# Nanobody substitutions against UPF0102 protein H8709_01705

Target, Eubacteriales UPF0102 protein H8709_01705: MSRRDTGRLGEDVCGKVLAAAGYQIVARNYHSRYGEIDLIAQKDGVLAFVEVKARREDSIALPREFVDIKKQRKIIKTALSYLSVTGSPLQPRFDVFEVCLDPSTGKVSGTQHIENAFEAGDIDEIF

Starting nanobody: EVQLVESGGGVVQPGGSLRLSCVASRIISKMKVMAWYRQTPGNQRDWLATIYGNGNTFYADSVKGRFTVSRDNAKNTVYLQMNSLRPEDTALYYCRDYLRNYWGQGTLVTVSS

Structure prediction before any mutation:
């Protein structure tokens, strides 16, 4: 299974899990000149910008793999691009959705939705 | 951390105007998106207007055409110009750093005969 196939699987699972939890998915693979956001979803006055992270259970990666600072900045800038066009009044939140894969089958063995995984930080661009 | 201080509230007759100000601490240059809300007793805060660093503005239908949000980055200040005020505009008005979810303490606007 290629990295692109794994990424598509993780994003599809994220969309299904969030929809089952009452979120409305408002965008998938949203792109800006700064980067991209895997999913944008809303529920109860919140607009969640979601980064999907897939990992294998046999990975040496830390149990809670964080989005590094460079990636966070790209996500924040892309979210600001989305907001400046749509004018949404909802509360922005930056989430991570972790998908664990069984290394023997390649199927999803677990998921974890991490709300408020990081906060907006300083950026230089004007939006 | 940013501290936000609203001012300019007061008592005004229906049809009158007020200009609210929101002054942020010396780090306001990092505040990209600012918004105004209002709250009446027993209710949640209602969104009124948002202004982006590039000058784009958005308004709730209830205030569109009567209220204008603006900013002066040199003064670290966001303004809400309120015209054609009505008794139902009576509320505690808040400014907010939208992305970081910082709120001011509010300034009271009373519209009454």
């Amino acid at each position: 299974m290629s990295r692109r196939d794994t990424g598509r699987l993780g994003e599809d699972v994220c969309g299904k899990v969030l929809a089952a939890a009452g979120y409305q998915i408002v965008a998938r693979n949203y792109h800006s000149r700064y980067g991209e956001i895997d999913l944008i979803a809303q529920k109860d006055g919140v607009l969640a910008f979601v980064e999907v992270k897939a990992r294998r259970e046999d990975s040496i990666a830390l149990p809670r793999e964080f989005v590094d600072i460079k990636k966070q900045r790209k996500i924040i800038k892309t979210a600001l691009s989305y907001l400046s066009v749509t004018g949404s009044p909802l509360q922005p939140r930056f989430d991570v959705f972790e998908v664990c894969l069984d290394p023997s089958t390649g199927k999803v063995s677990g998921t974890q939705h991490i709300e408020n995984a990081f906060e907006a930080g300083d950026i230089d661009e004007i939006f | 951390e940013v501290q936000l201080v609203e001012s300019g509230g007061g008592v005004v007759q229906p049809g009158g105007s007020l200009r609210l100000s929101c002054v942020a601490s010396r780090i306001i240059s990092k505040m990209k998106v600012m918004a105004w809300y209002r709250q009446t007793p027993g209710n949640q805060r209602d969104w009124l207007a948002t202004i982006y660093g590039n000058g784009n503005t958005f308004y709730a239908d209830s205030v569109k055409g009567r209220f204008t949000v603006s900013r002066d980055n040199a003064k670290n200040t966001v303004y809400l110009q309120m015209n054609s005020l009505r008794p139902e505009d009576t509320a505690l008005y808040y400014c907010r750093d939208y992305l970081r979810n910082y709120w001011g303490q509010g300034t009271l606007v009373t519209v009454s005969s």

The target site comprised a helix bearing L80, L83 and S84, the adjoining G87–L90 loop, a strand beginning at Q91, and the C-terminal stretch from A120 to F127. All structures and effects here came from computational prediction and may not reflect real binding.

Numbering is sequential along each chain, with no antibody scheme. All substitutions were in the binder, and "the parent sequence" means the best design at that point.

## Y52F/F58H

The Y52F/F58H variant was predicted to engage the target less strongly than the parent sequence did. In CDR2, Y52 had hydrogen-bonded to the target's L83 backbone, while F58 lay against S84, T86 and G87. The design removed a hydroxyl and introduced a smaller, more polar ring. It had no reliable pose, and either change could have been responsible.

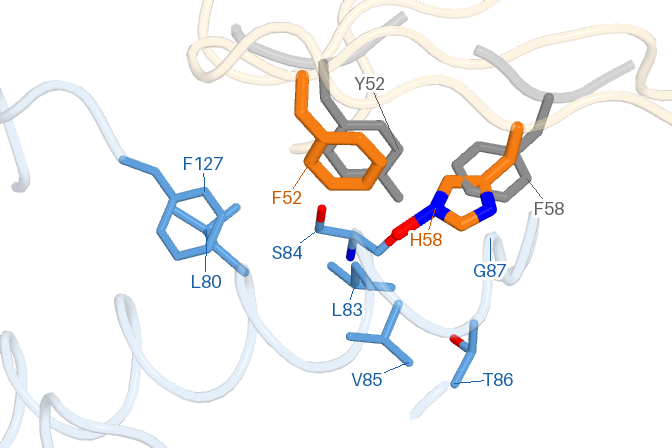
Y52F/F58H near target L83, S84, T86 and G87, with old side chains gray, new ones orange and target residues blue. These views use one predicted model apiece and draw its polar contacts as dashes; the discussion ignores those that don't recur across predictions.

## R100S

Computationally, the binder carrying R100S bound unfavorably compared with the parent sequence. R100 in CDR3 had formed a salt bridge with target D122. Short, uncharged serine cannot do so, which may explain why the model found no convincing placement.

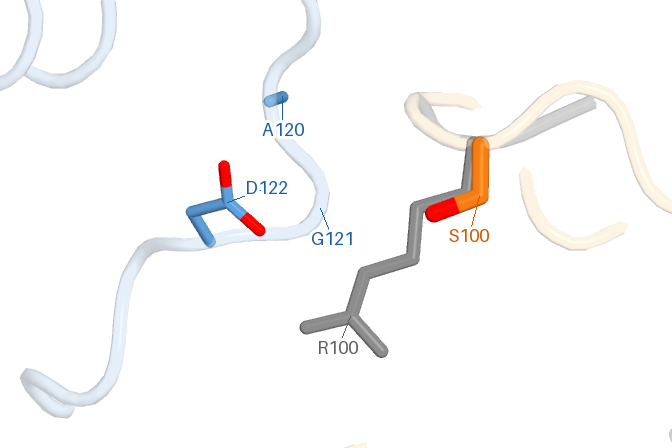
R100S near target A120, G121 and D122.

## Y52F/N56G

The predicted effect of Y52F/N56G on binding was detrimental. These CDR2 residues had hydrogen-bonded to the backbone of target L83 and S84, respectively. Both polar groups were removed and the pose became uncertain, but their contributions could not be separated.

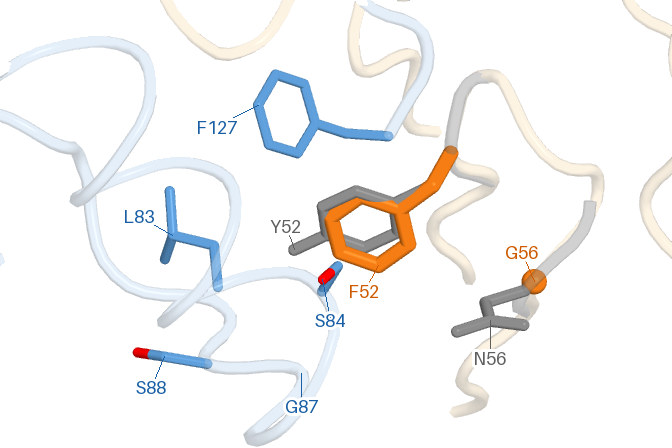
Y52F/N56G laid onto the parent's pose, near target L83 and S84.

## F58T

The F58T variant showed reduced binding in the model and no dependable pose. Small, branched threonine probably could not cover the end of the target helix, around S84–G87, as the broad CDR2 phenyl ring had.

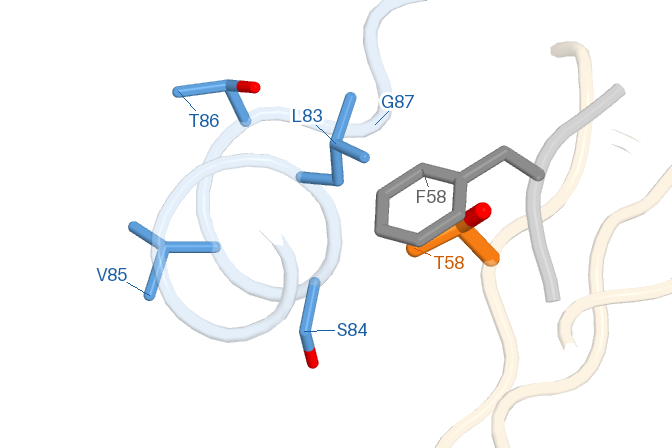
F58T near target S84, T86 and G87.

## N54P

All told, the N54P variant was expected to bind more weakly. N54 in CDR2 had touched target F127 and shared a backbone hydrogen bond with it. Proline lacks an amide hydrogen and restricts loop shape, either of which might explain the unresolved pose.

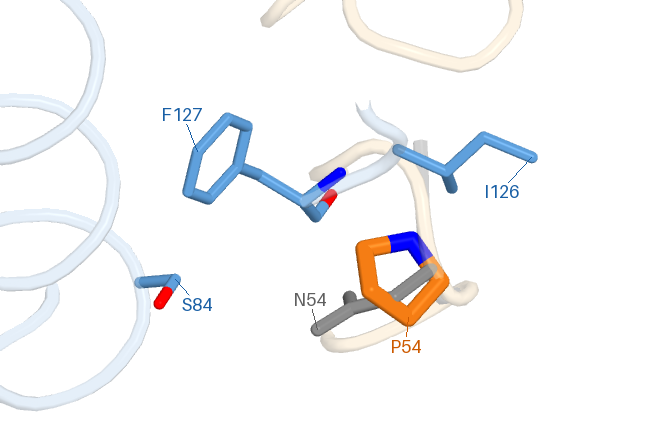
N54P laid onto the parent's pose, near target I126 and F127.

## F58M/L99F

With F58M/L99F, the modelled interaction was undermined, leaving no trustworthy pose. Flexible methionine replaced the CDR2 ring at the helix end. In CDR3, phenylalanine may have crowded the space that L99 had filled among target L80, P92 and A120. Neither substitution was tested alone.

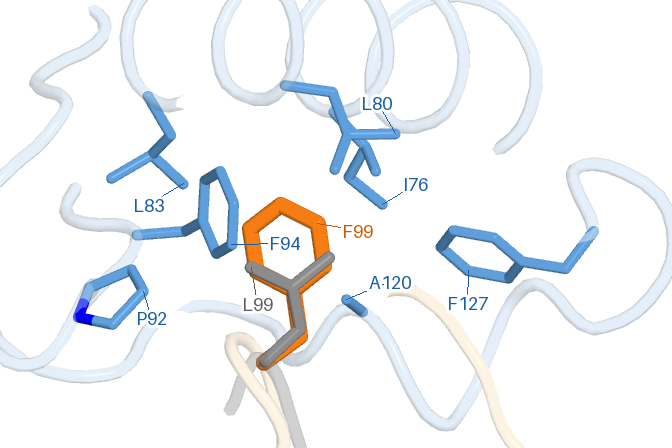
L99F near target L80, P92 and A120.

## G53F/Y98G

The G53F/Y98G variant was predicted to engage the target more strongly than the parent sequence did, and replaced it. In CDR2, position 53 traded a backbone hydrogen bond with target F127 for hydrophobic contact with L80. In CDR3, Y98 had rested against L83 and P89 and hydrogen-bonded to the S88 and L90 backbone, whereas glycine only grazed Q91 and P92. Binder K32 also shifted from I123 to F127. The pair improved despite losing the tyrosine's contacts, though credit could not be divided.

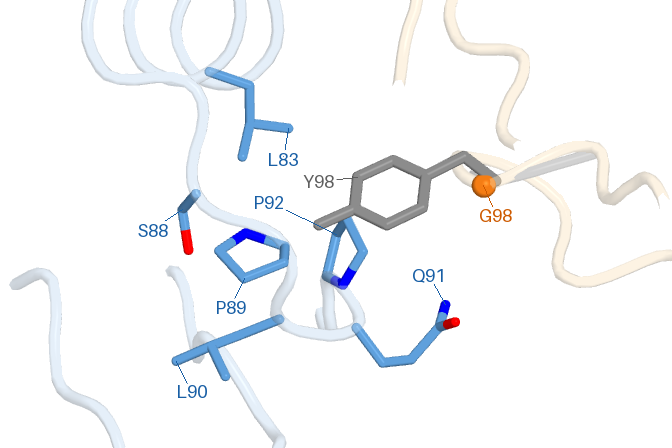
Y98G near target L83 and S88–P92.

## N54H

In the calculations, the binder carrying N54H compared unfavorably with the parent sequence. N54 by now hydrogen-bonded to target S84. Histidine made no lasting contact, and binder F53 lost touch with L80, suggesting that the larger residue unsettled CDR2.

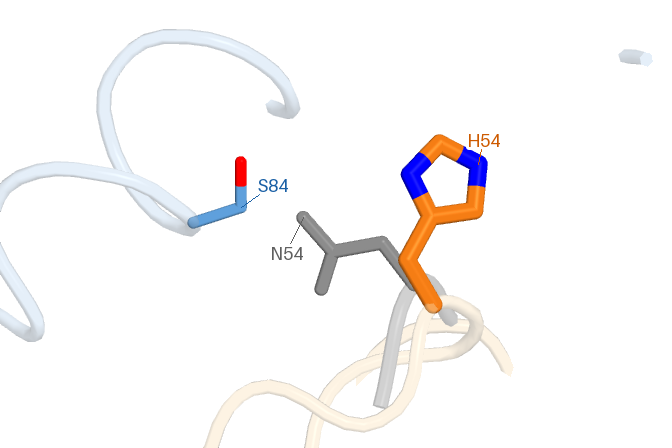
N54H near target S84.

## K30R

The computed effect of K30R on binding was about neutral, and it was not kept. K30 in CDR1 had no persistent target contact at this stage. Arginine preserved the charge and reached target D124, apparently to little benefit.

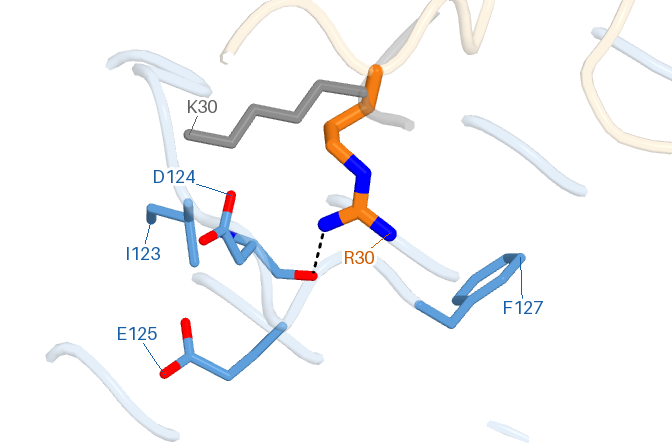
K30R near target D124 and E125.

## K32Y

The K32Y variant showed greatly improved predicted binding and became the parent sequence. K32 in CDR1 had lain against target L80 and F127, and tyrosine kept those contacts while adding I126. An aromatic ring probably suited this hydrophobic cluster much better than a flexible, charged chain.

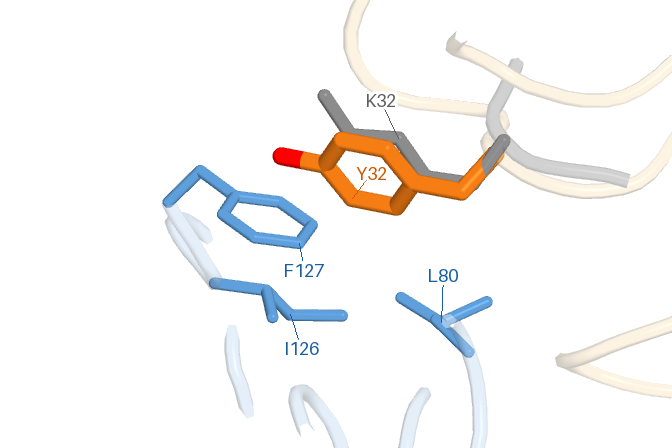
K32Y near target L80, I126 and F127.

## F53G

Overall, the F53G variant was expected to bind more weakly. F53 had touched target L80 and F127, and restoring glycine left no stable contact. The ring therefore seemed useful in this pose, probably by covering hydrophobic surface.

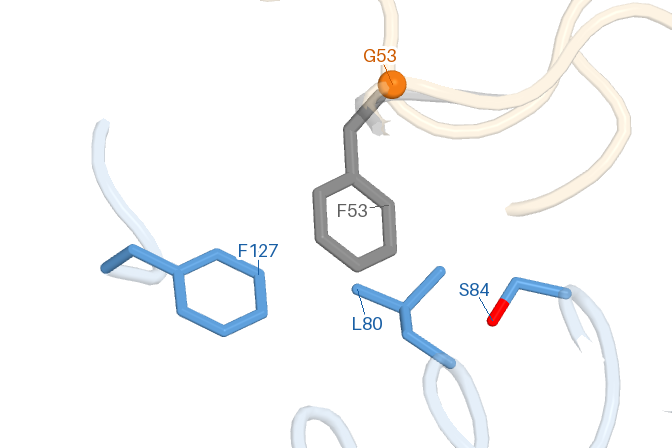
F53G near target L80 and F127.

## Y52E/G98S

Y52E/G98S reinforced the predicted interaction, and both substitutions were carried forward. Y52 had contacted target L83, S84 and G87, with a hydrogen bond to the L83 backbone; glutamate instead hydrogen-bonded to S84. Serine at 98 reached L83, where glycine had only brushed P92.

The pose shifted. Binder V33 met L80, and framework Y37 hydrogen-bonded to the G87 and S88 backbone. Meanwhile, binder W47, F53 and N54 lost their contacts with P89, L80 and S84, respectively. The gain may have come from this reseating as a whole.

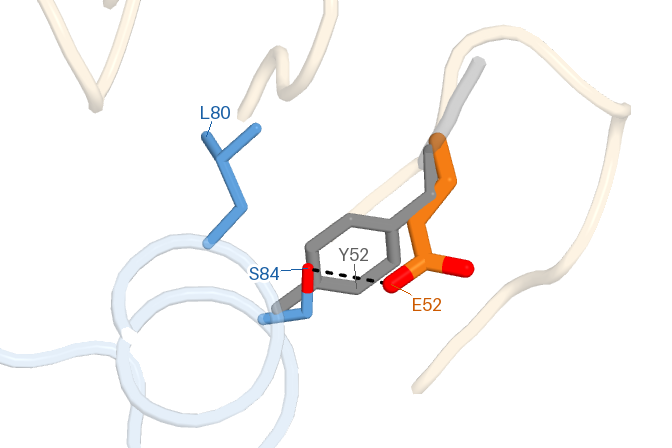
Y52E near target L80 and S84, with the old binder laid onto the new pose.

## Y32Q/L99Y

The Y32Q/L99Y variant engaged the target less strongly in the model than the parent sequence did. Glutamine lost Y32's contacts with target L80, I126 and F127, including a hydrogen bond to the I126 backbone. Tyrosine at 99 retained I76, L80 and A120, exchanged F94 for G121, and hydrogen-bonded to the A120 backbone. Losing the ring at 32 was a plausible cause, but was not isolated.

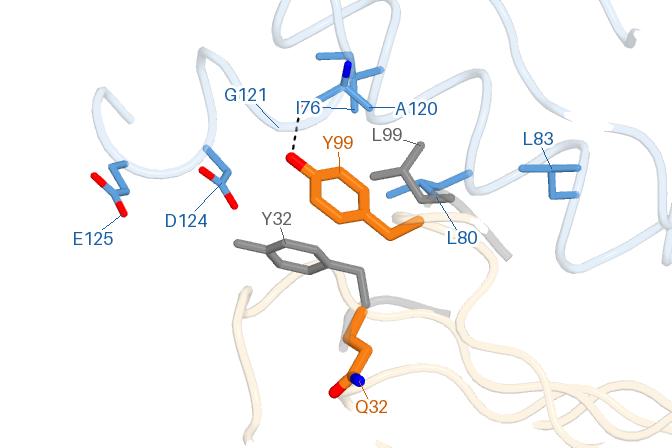
Y32Q/L99Y near target I76, L80, A120 and G121.

## V33Y

Computationally, the binder carrying V33Y bound far worse than the parent sequence. V33 in CDR1 had sat against target L80 and S84. Tyrosine reached L83, P89 and P92 and hydrogen-bonded to the S88 and L90 backbone, but the pose moved and binder Y37 lost its hold on G87–P89. The bulky ring apparently displaced a better arrangement than it created.

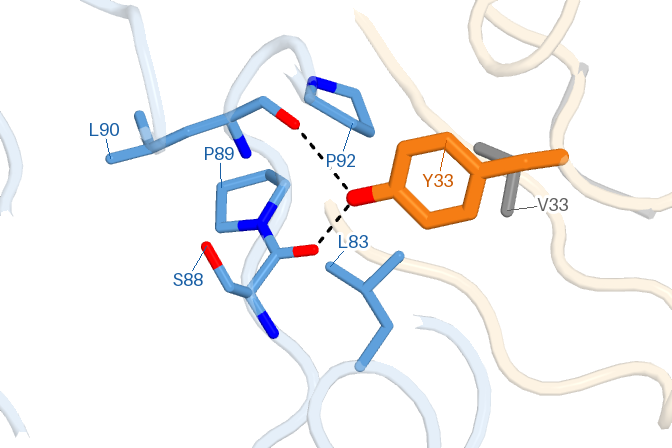
V33Y near target L83, S88–L90 and P92, with the old binder laid onto the new pose.

## Y32K/F53I

The predicted effect of Y32K/F53I was strongly detrimental. Lysine formed a salt bridge with target D124 and still touched F127, but gave up L80 and I126. Binder T50 lost its hydrogen bond to the S84 backbone, and L99 left I76. Position 53 had no consistent contact before or after, so the earlier K32Y result pointed to the lost tyrosine as the likelier cause.

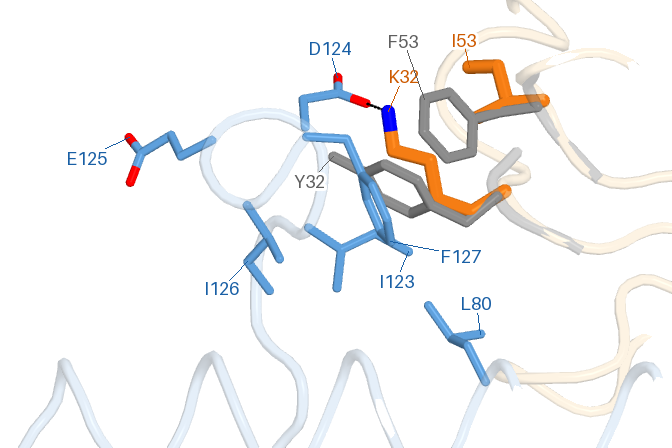
Y32K/F53I near target L80, D124, I126 and F127.

## F53Y/N101G

The F53Y/N101G variant showed sharply reduced computed binding. N101 in CDR3 had hydrogen-bonded to target Q91 and leaned on P92, whereas glycine scarcely reached either. Binder T50 again lost its bond to S84, despite new hydrogen bonds from Y32 and R100. Neither ring at 53 held a target contact, suggesting, without proving, that N101G mattered more.

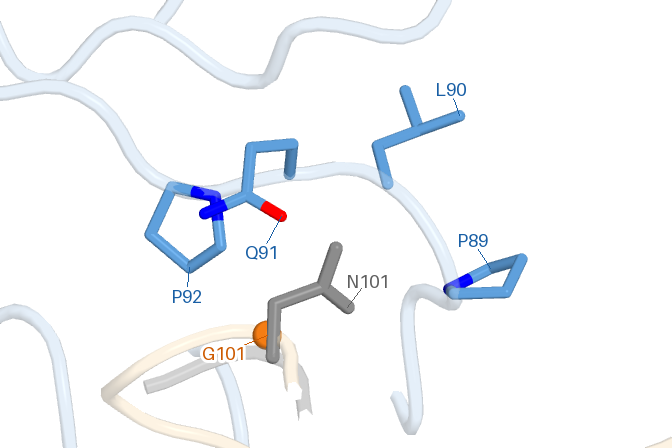
N101G near target Q91 and P92.

## F53L/S98V

On balance, the F53L/S98V variant was expected to bind about the same as the parent sequence, and was not kept. Position 53 remained without regular target contact. Valine touched target L83 as serine had, so the serine hydroxyl appeared dispensable.

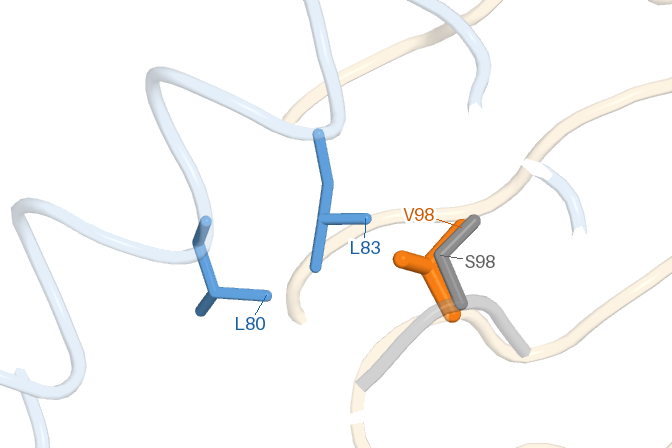
S98V near target L80 and L83.

## K32Y/Y52E/G53F/Y98S

The best design carried these substitutions relative to the start. It was predicted to bind far better, with a confidently modelled interface.

Final nanobody: EVQLVESGGGVVQPGGSLRLSCVASRIISKMYVMAWYRQTPGNQRDWLATIEFNGNTFYADSVKGRFTVSRDNAKNTVYLQMNSLRPEDTALYYCRDSLRNYWGQGTLVTVSS

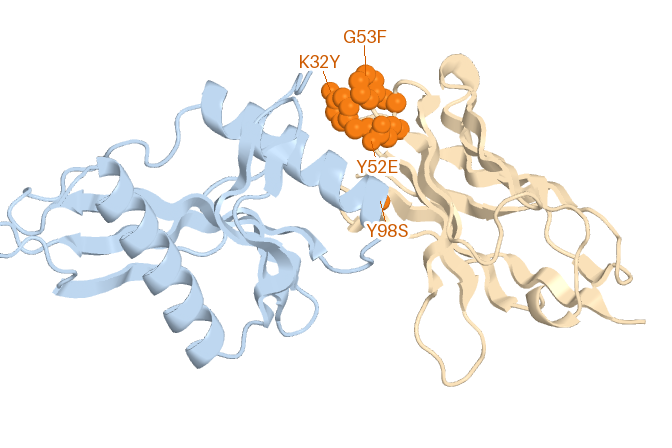
The final complex, with the target pale blue, the binder pale orange and side chains differing from the start as orange spheres.

## What the predictions favored

The predictions favored hydrophobic coverage around target L80. The clearest gain came from aromatic Y32 against L80, I126 and F127. Compact V33 sat beside L80 and S84, while aliphatic L99 filled the patch formed by I76, L80, F94 and A120. F58 covered the helix end, and every design replacing it fared worse.

Polar binder residues completed the interface. T50 and E52 hydrogen-bonded to target S84, Y37 and R96 to the G87–L90 backbone, and N101 to Q91. Position 98 accepted small side chains against L83, and position 53 tolerated leucine alongside S98V once it had left the interface.

The predictions argued against bulk at 33, lysine at 32, proline or histidine at 54 and, in the starting pose, serine at 100. Less directly, they disfavored rings at 99 and glycine at 101. New polar contacts did not compensate in designs that gave up Y32's hydrophobic contacts or Y37's hold on the target loop.